# Reshaping a nanobody against the thioesterase YigI

The starting design is a 120-residue nanobody that sits against the strands and adjoining loops of YigI, a medium/long-chain acyl-CoA thioesterase from Bacillales. All structures and binding outcomes here are computed predictions, with nothing measured at the bench.

Target sequence: MIDAKLLDVRKKFEDSPYFQFLGIEILSFEEGNVETKLQVKEDFMNTNGTLHGGVHASMIDFVMGMTIVSKTKIKCNTMNLNIHYIKPVLTGDIFAKGFIVHEGYKTIVVEGILYDKEGELIAKGSGTFKLMRGK

Starting design: EVQLVESGGGLVQPGGSLRLSCAASGFTFSNYLMSWVRQAPGKGLEWIGRILSEYVIVYNPSLKSLVTISRDNSKNTLYLQMNSLRAEDTATYYCATANLLLSPSGMQYWGQGTTVTVSS

Predicted starting complex, target first:
Amino acid sequence: MIDAKLLDVRKKFEDSPYFQFLGIEILSFEEGNVETKLQVKEDFMNTNGTLHGGVHASMIDFVMGMTIVSKTKIKCNTMNLNIHYIKPVLTGDIFAKGFIVHEGYKTIVVEGILYDKEGELIAKGSGTFKLMRGK
Amino acid sequence: EVQLVESGGGLVQPGGSLRLSCAASGFTFSNYLMSWVRQAPGKGLEWIGRILSEYVIVYNPSLKSLVTISRDNSKNTLYLQMNSLRAEDTATYYCATANLLLSPSGMQYWGQGTTVTVSS
């Protein structure tokens, strides 16, 4: 049976203008289990000809938030995001996956990784998100 | 505790096909990188491939045309499909795993193995 609330949450992310601008594709969207893909575009390059670090951050932030909302069904806001950049990206597809570390009442600690098609780590992130409960 | 149990091994004729399974327990399966490794009698370990997700799968180039790795997160099971088997594919086949967050380059946990014999 398809979970209608999961489908609604997924659609809200897909309808986001920034999500669409980046061209993020959702590969898997299950409770607590989200994987995404982004095709690297020329418009995303920094002055050195590698993928701009802001794109890494955007992908990680999205996958973390999506992972949280996929499980809690509660909207959230990023409180902090820490990213370690491991290797540059020149071309090709990049993938992101999120992992809930601790689920509190008001806040959630989450981690995420970016990796290439070969499964090699591109970046690793951690963050804390605030759950937007109630009225 | 992490546990991995391989199954599906046995005797198969040259040119045949075989599907191995690895049942996993004791962890959140979707958070783990899964690998297949084999060891022929009297030989060292040979990496077959690894799977992060159904979208990110990496194979040993020498085996790529002979094998397919898949996983079913709903059943906590890893699979290895082997086709066009030859006598040289006779080996003990192991599944192995590592937490994606902790050790992407090393295998932390291993199964006991399942033996495949390719013989006429």

Residues are numbered sequentially along each chain, without an antibody numbering scheme.

All three of the nanobody's binding loops reach the target. In CDR1, N31 rests on target F99. CDR2 stretches from target L27, across the rings of F95 and Y115, to an acidic target loop carrying E118 and E120. In CDR3, L100 lies against target K97, F99 and I113, with L101 beside it. Each trial makes one or two swaps in the running best, which is initially this design.

## Trial 1: S30W and L101N

Binder S30 only grazes target N33 and K97. Binder L101 rests on target F99 and E111, and its backbone hydrogen-bonds to K124. Real talk, are S30W and L101N bad news for binding?

No, good news: predicted binding rises, and both swaps carry forward. W30 settles against target N33, while N101 keeps the leucine's contacts and adds a hydrogen bond to target E111. An amide plausibly suits that acidic neighbor better than a hydrocarbon does, though either swap could supply the gain.

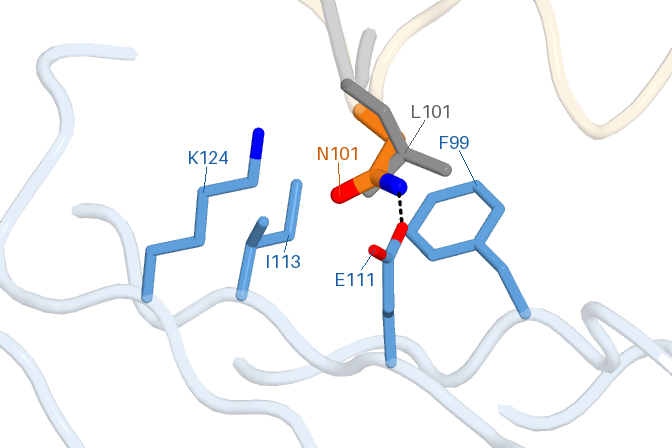
L101N beside target F99, E111 and K124, with the old side chain gray, the new one orange and target residues blue. Only one of the repeated predictions is pictured each time, with dashes for its possible hydrogen bonds; the description keeps to bonds found in a majority of the models.

## Trial 2: W30S and R50L

Binder W30 leans on target N33, while binder R50 forms a salt bridge with target E120 and a hydrogen bond to the E118 backbone. Can the W30S, R50L variant out-bind the running best?

No, it is predicted to fall far short, with no reliable placement on the target. A greasy leucine may be ill suited to the acidic loop, and serine offers less surface than tryptophan, but their effects cannot be separated.

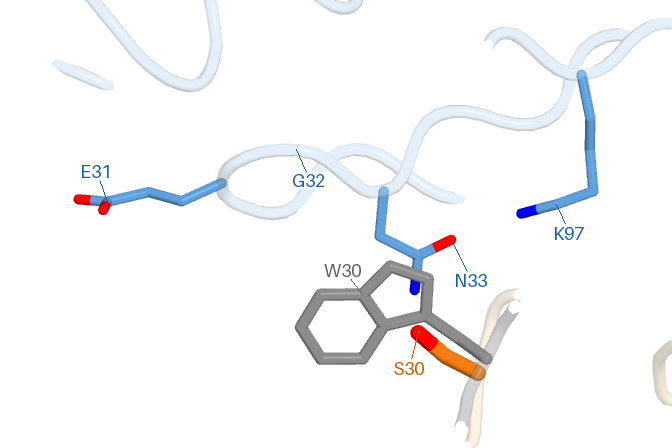
W30S near target N33 and K97, with the variant laid onto the earlier design's pose.

## Trial 3: S53P and Y55F

In CDR2, S53 hydrogen-bonds to target E35 and Y55 lies against target L27. With S53P and Y55F, does the variant retain, exceed or fall short of the binding of the running best?

It falls far short in the prediction, and its bound position is uncertain. Both swaps remove a hydroxyl. Proline also restricts the backbone and cannot donate a hydrogen bond to target E35, which makes it a plausible but unproven cause.

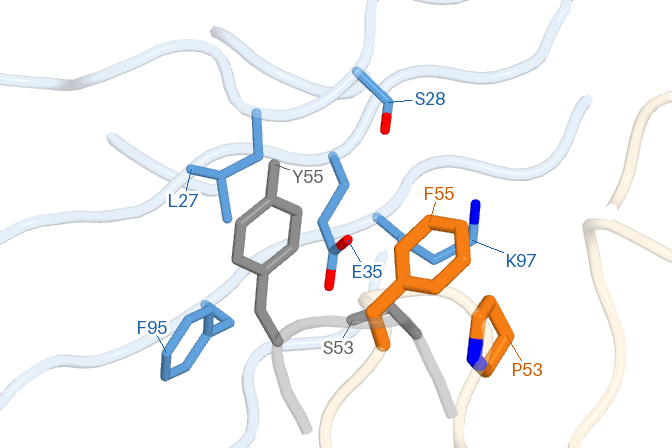
S53P and Y55F near target L27 and E35, overlaid on the earlier design's pose.

## Trial 4: N31V and V56K

Binder N31 touches target F99, and binder V56 nestles against target F95 and Y115. If N31V and V56K go in, is the complex more or less stable?

Much less stable, by the prediction, and no convincing arrangement of the pair emerges. A long, charged lysine may fit poorly where compact valine meets aromatic rings, although losing the amide at binder position 31 could also matter.

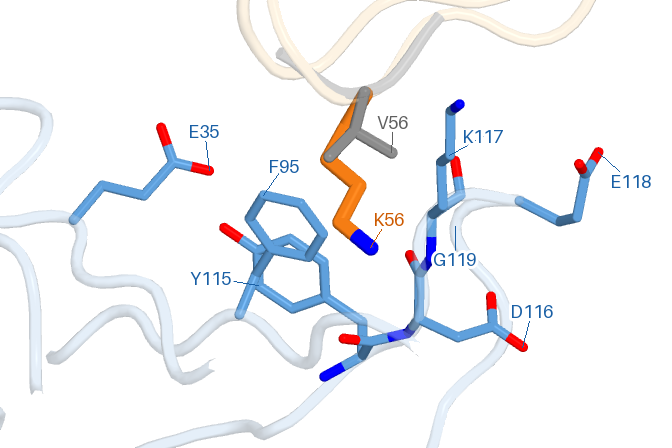
V56K near target F95, Y115 and K117, overlaid on the earlier design's pose.

## Trial 5: S53Y

The small side chain of binder S53 offers its hydroxyl to target E35. Can I order S53Y without worrying about losing binding?

No, predicted binding drops sharply, and the nanobody cannot be placed with confidence. Tyrosine also has a hydroxyl, but holds it at the far end of a bulky ring. It probably overshoots target E35 and crowds a space that suits serine.

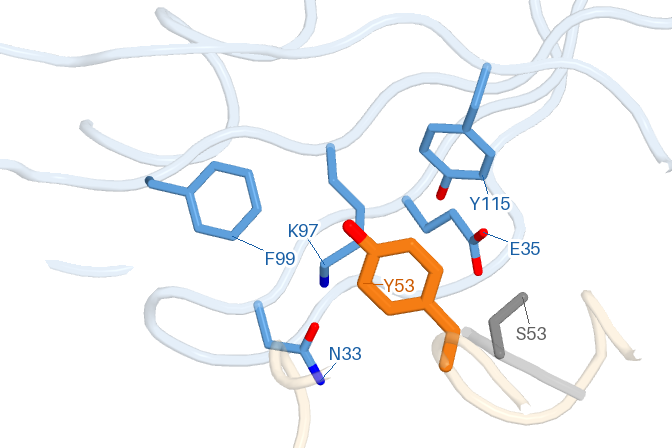
S53Y near target N33, E35 and K97, overlaid on the earlier design's pose.

## Trial 6: L52I and N101V

Binder L52 sits on target Y115 and G119. Binder N101 touches target F99 and E111, hydrogen-bonding to the latter. Honestly, are L52I and N101V bad news for binding?

No, it's neutral news: predicted binding is about the same, and the running best stays. I52 keeps the leucine's partners. V101 loses the hydrogen bond to target E111 but retains the packing and the backbone bond to K124, while binder L100 gains contact with target I113. Small gains and losses may be cancelling.

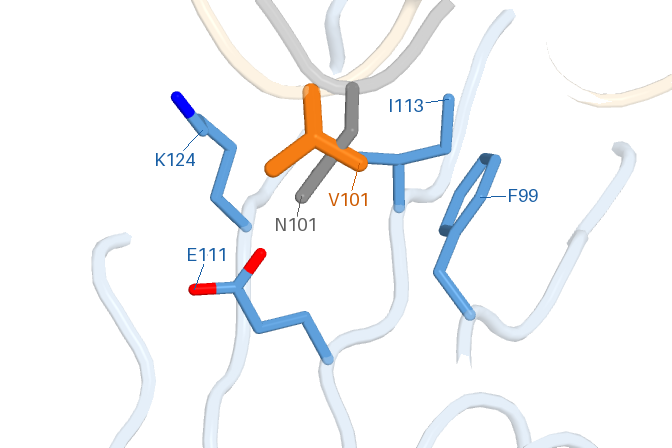
N101V beside target F99, E111, I113 and K124.

## Trial 7: V56Y

Binder V56, in CDR2, meets the rings of target F95 and Y115. Can the V56Y variant out-bind the running best?

No, its computed binding is far weaker, and no dependable pose is found. Adding a ring beside other rings helps only if there is room. Tyrosine and the earlier lysine are both larger than valine, suggesting that space here is tight.

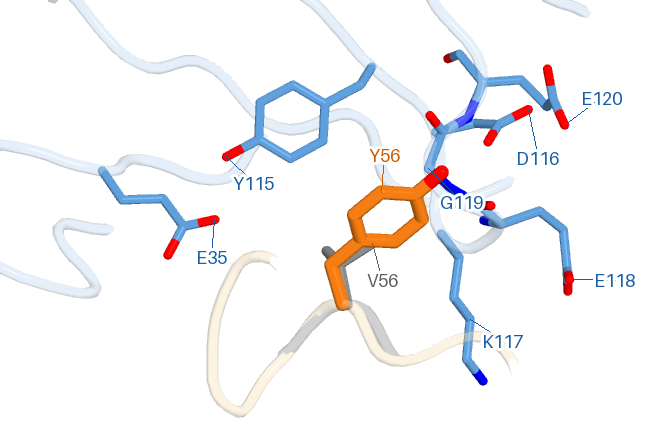
V56Y near target E35, Y115 and K117, overlaid on the earlier design's pose.

## Trial 8: W30N and Y55F

Binder W30 covers target N33, and binder Y55 rests on target L27. Does a variant with W30N and Y55F retain, exceed or fall short of the running best's binding?

It is predicted to fall short. N30 still touches target N33 and F55 still touches target L27, so the contacts do not explain the loss. The smaller surface of asparagine or the missing tyrosine hydroxyl could be responsible.

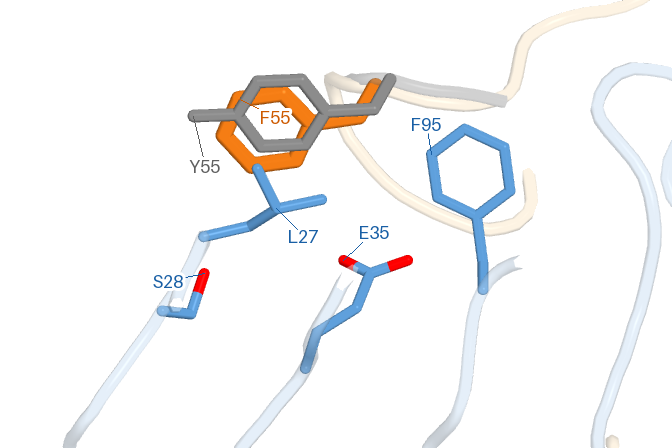
Y55F beside target L27, S28, E35 and F95.

## Trial 9: L52N and Y55V

Binder L52 lies against target Y115 and G119, and binder Y55 against target L27. With L52N and Y55V, would the complex be more or less stable?

Far less stable in the prediction, with a pose too uncertain to read contacts from. One swap makes a hydrophobic side chain polar and the other shrinks a broad ring to a short branch, so together they probably strip useful packing from CDR2.

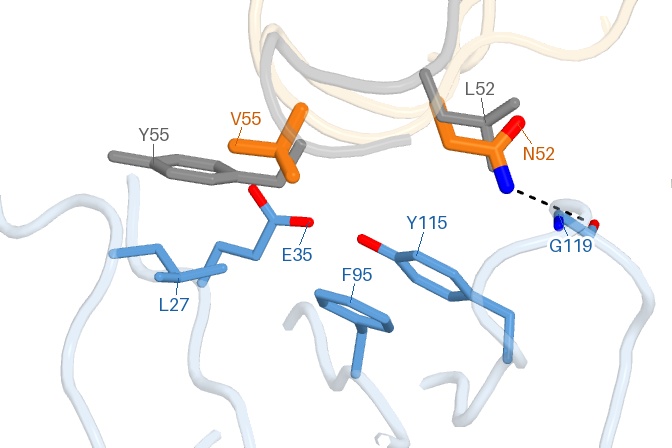
L52N and Y55V with target L27, Y115 and G119.

## Trial 10: R50N

Binder R50 pairs its positive charge with target E120 and hydrogen-bonds to the backbone of target E118. Can I order R50N without fear of losing binding?

Yes, binding is expected to improve, and this becomes the running best. N50 makes no steady contact with the target, so the contacts do not account for the gain. Perhaps burying and immobilizing a long arginine costs more than its bonds repay. Loss of the salt bridge alone is therefore unlikely to explain trial 2.

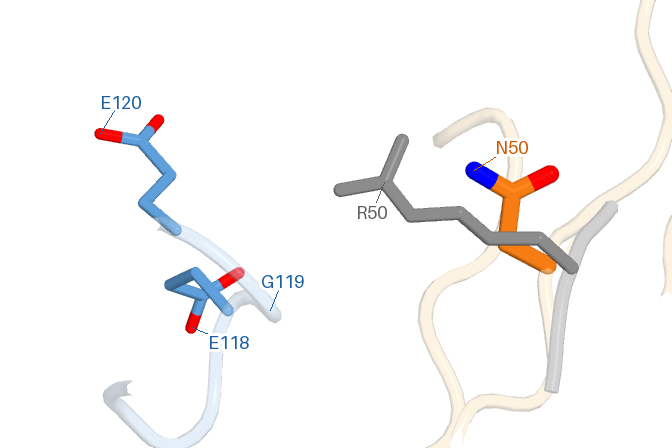
R50N beside target E118, G119 and E120.

## Trial 11: V58S and N101E

Binder V58 rests against target E118. Binder N101 touches target F99 and hydrogen-bonds to E111 and, through its backbone, K124. Real talk, are V58S and N101E bad news?

Yes, predicted binding suffers badly. S58 only brushes target E118. E101 stays on target F99 but loses the hydrogen bonds and brings its negative charge close to target E111. Repulsion and thinner packing may both contribute.

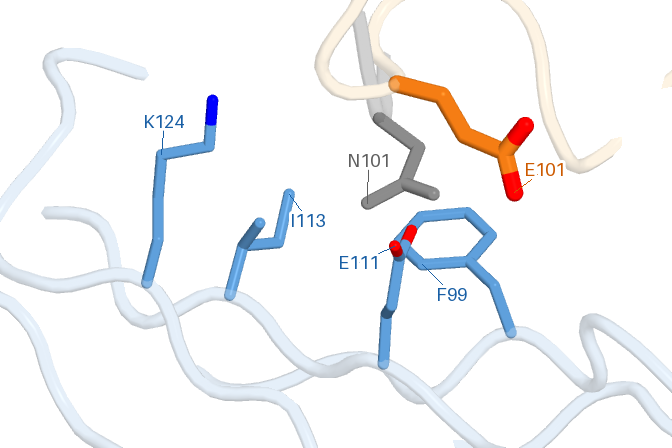
N101E beside target F99, E111 and K124.

## Trial 12: N101V

The amide of binder N101 hydrogen-bonds to target E111, next to F99. Can N101V, made alone, out-bind the running best?

No, it falls short in the prediction. V101 lies against target F99 and E111 and keeps its backbone bond to K124, but its side chain cannot hydrogen-bond, which likely explains the loss. The tie in trial 6 may reflect compensation by L52I, or the different residue at binder position 50.

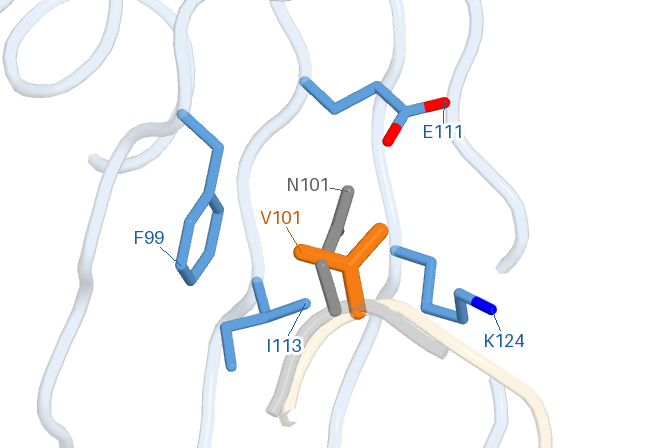
N101V among target F99, E111, I113 and K124.

## Trial 13: W30N and V56D

Binder W30 touches target N33 and now makes a backbone hydrogen bond to K97. Binder V56 contacts target F95, Y115 and K117. Does the W30N, V56D variant retain, exceed or fall short of the running best's binding?

It is computed to fall far short, with no trustworthy pose. Despite the nearby target lysine, aspartate probably pays heavily for shedding water beside aromatic rings. W30N, also present in trial 8, may add to the loss.

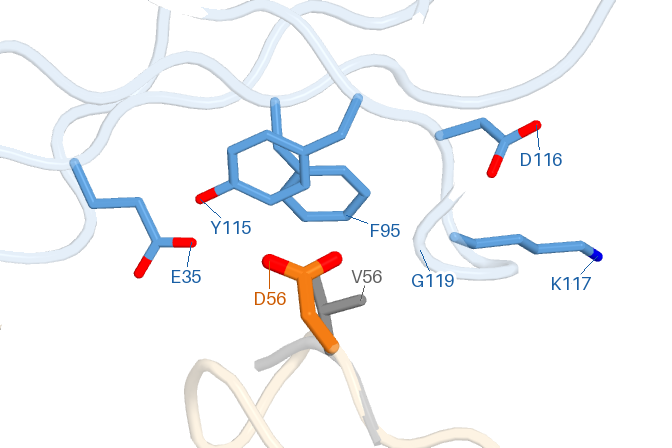
V56D near target F95, Y115 and K117, overlaid on the earlier design's pose.

## Trial 14: Y55D

In the running best, Y55 lies on target L27 and hydrogen-bonds to its backbone. If Y55D goes into the binder, is the complex more or less stable?

The modelled complex is much less stable. D55 still touches target L27 and gains a backbone hydrogen bond to K117, but it loses the bond to L27 and sits close to the negative charge of target E35. Trading a broad ring for a repelled carboxylate likely outweighs the new bond.

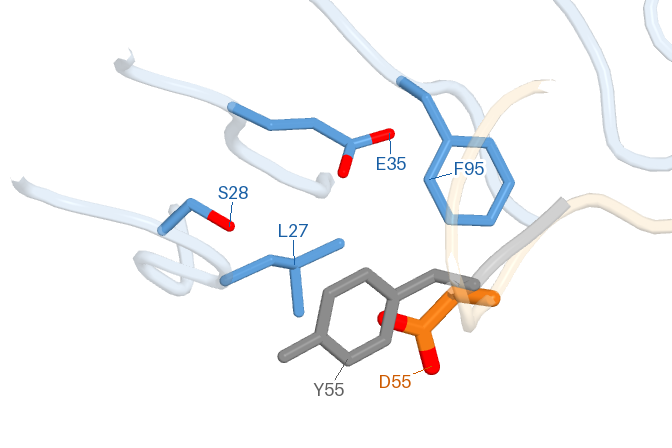
Y55D beside target L27, E35 and F95.

## Trial 15: N50K and P104L

Neither N50 in CDR2 nor P104 in CDR3 has a steady contact with the target. Can I order N50K and P104L without worrying about losing binding?

Yes, predicted binding improves, and both swaps are kept. K50 hydrogen-bonds to the backbone of target G119, and L104 settles onto target Y115, E120 and L121. Binder N101 also gains another hydrogen bond to target K124. The broader interface probably explains the gain, though neither swap is tested alone.

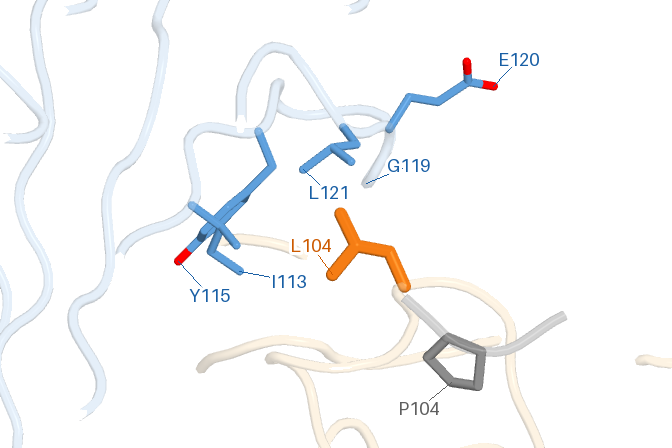
P104L near target Y115, E120 and L121, with the old binder laid onto the new pose.

## S30W, R50K, L101N and P104L together

The best design overall comes from trial 15 and differs from the start by these four swaps. Its predicted binding is far better than the starting design's, and its interface is modelled with confidence.

Final design: EVQLVESGGGLVQPGGSLRLSCAASGFTFWNYLMSWVRQAPGKGLEWIGKILSEYVIVYNPSLKSLVTISRDNSKNTLYLQMNSLRAEDTATYYCATANLNLSLSGMQYWGQGTTVTVSS

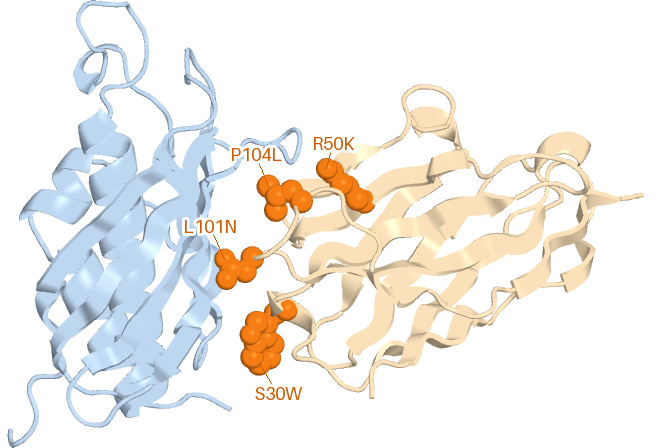
The whole final complex, with the target pale blue, the binder pale orange and the side chains that differ from the start as orange spheres.

## What does this target want from a binder?

The predictions favor a closely fitted CDR2: a branched hydrophobic residue at 52 on target Y115, a small hydrogen-bond donor at 53 for target E35, tyrosine at 55 along target L27, and compact valine at 56 against target F95 and Y115. Binder N31, V58 and L100 supply further packing, though none is tested alone.

Around that core, they favor a neutral amide at binder position 101, able to hydrogen-bond with both acidic E111 and basic K124 on the target. Tryptophan at binder position 30, lysine at 50 and leucine at 104 all add contacts, but each arrives as half of a pair. A salt bridge from position 50 to target E120 appears dispensable.

The predictions argue against bulky rings at binder positions 53 and 56, and against an acid at 55 near target E35. Paired swaps also caution against either charge at 56, an acid at 101, proline at 53, leucine at 50, and trimming the hydrophobic surface at 52 and 55.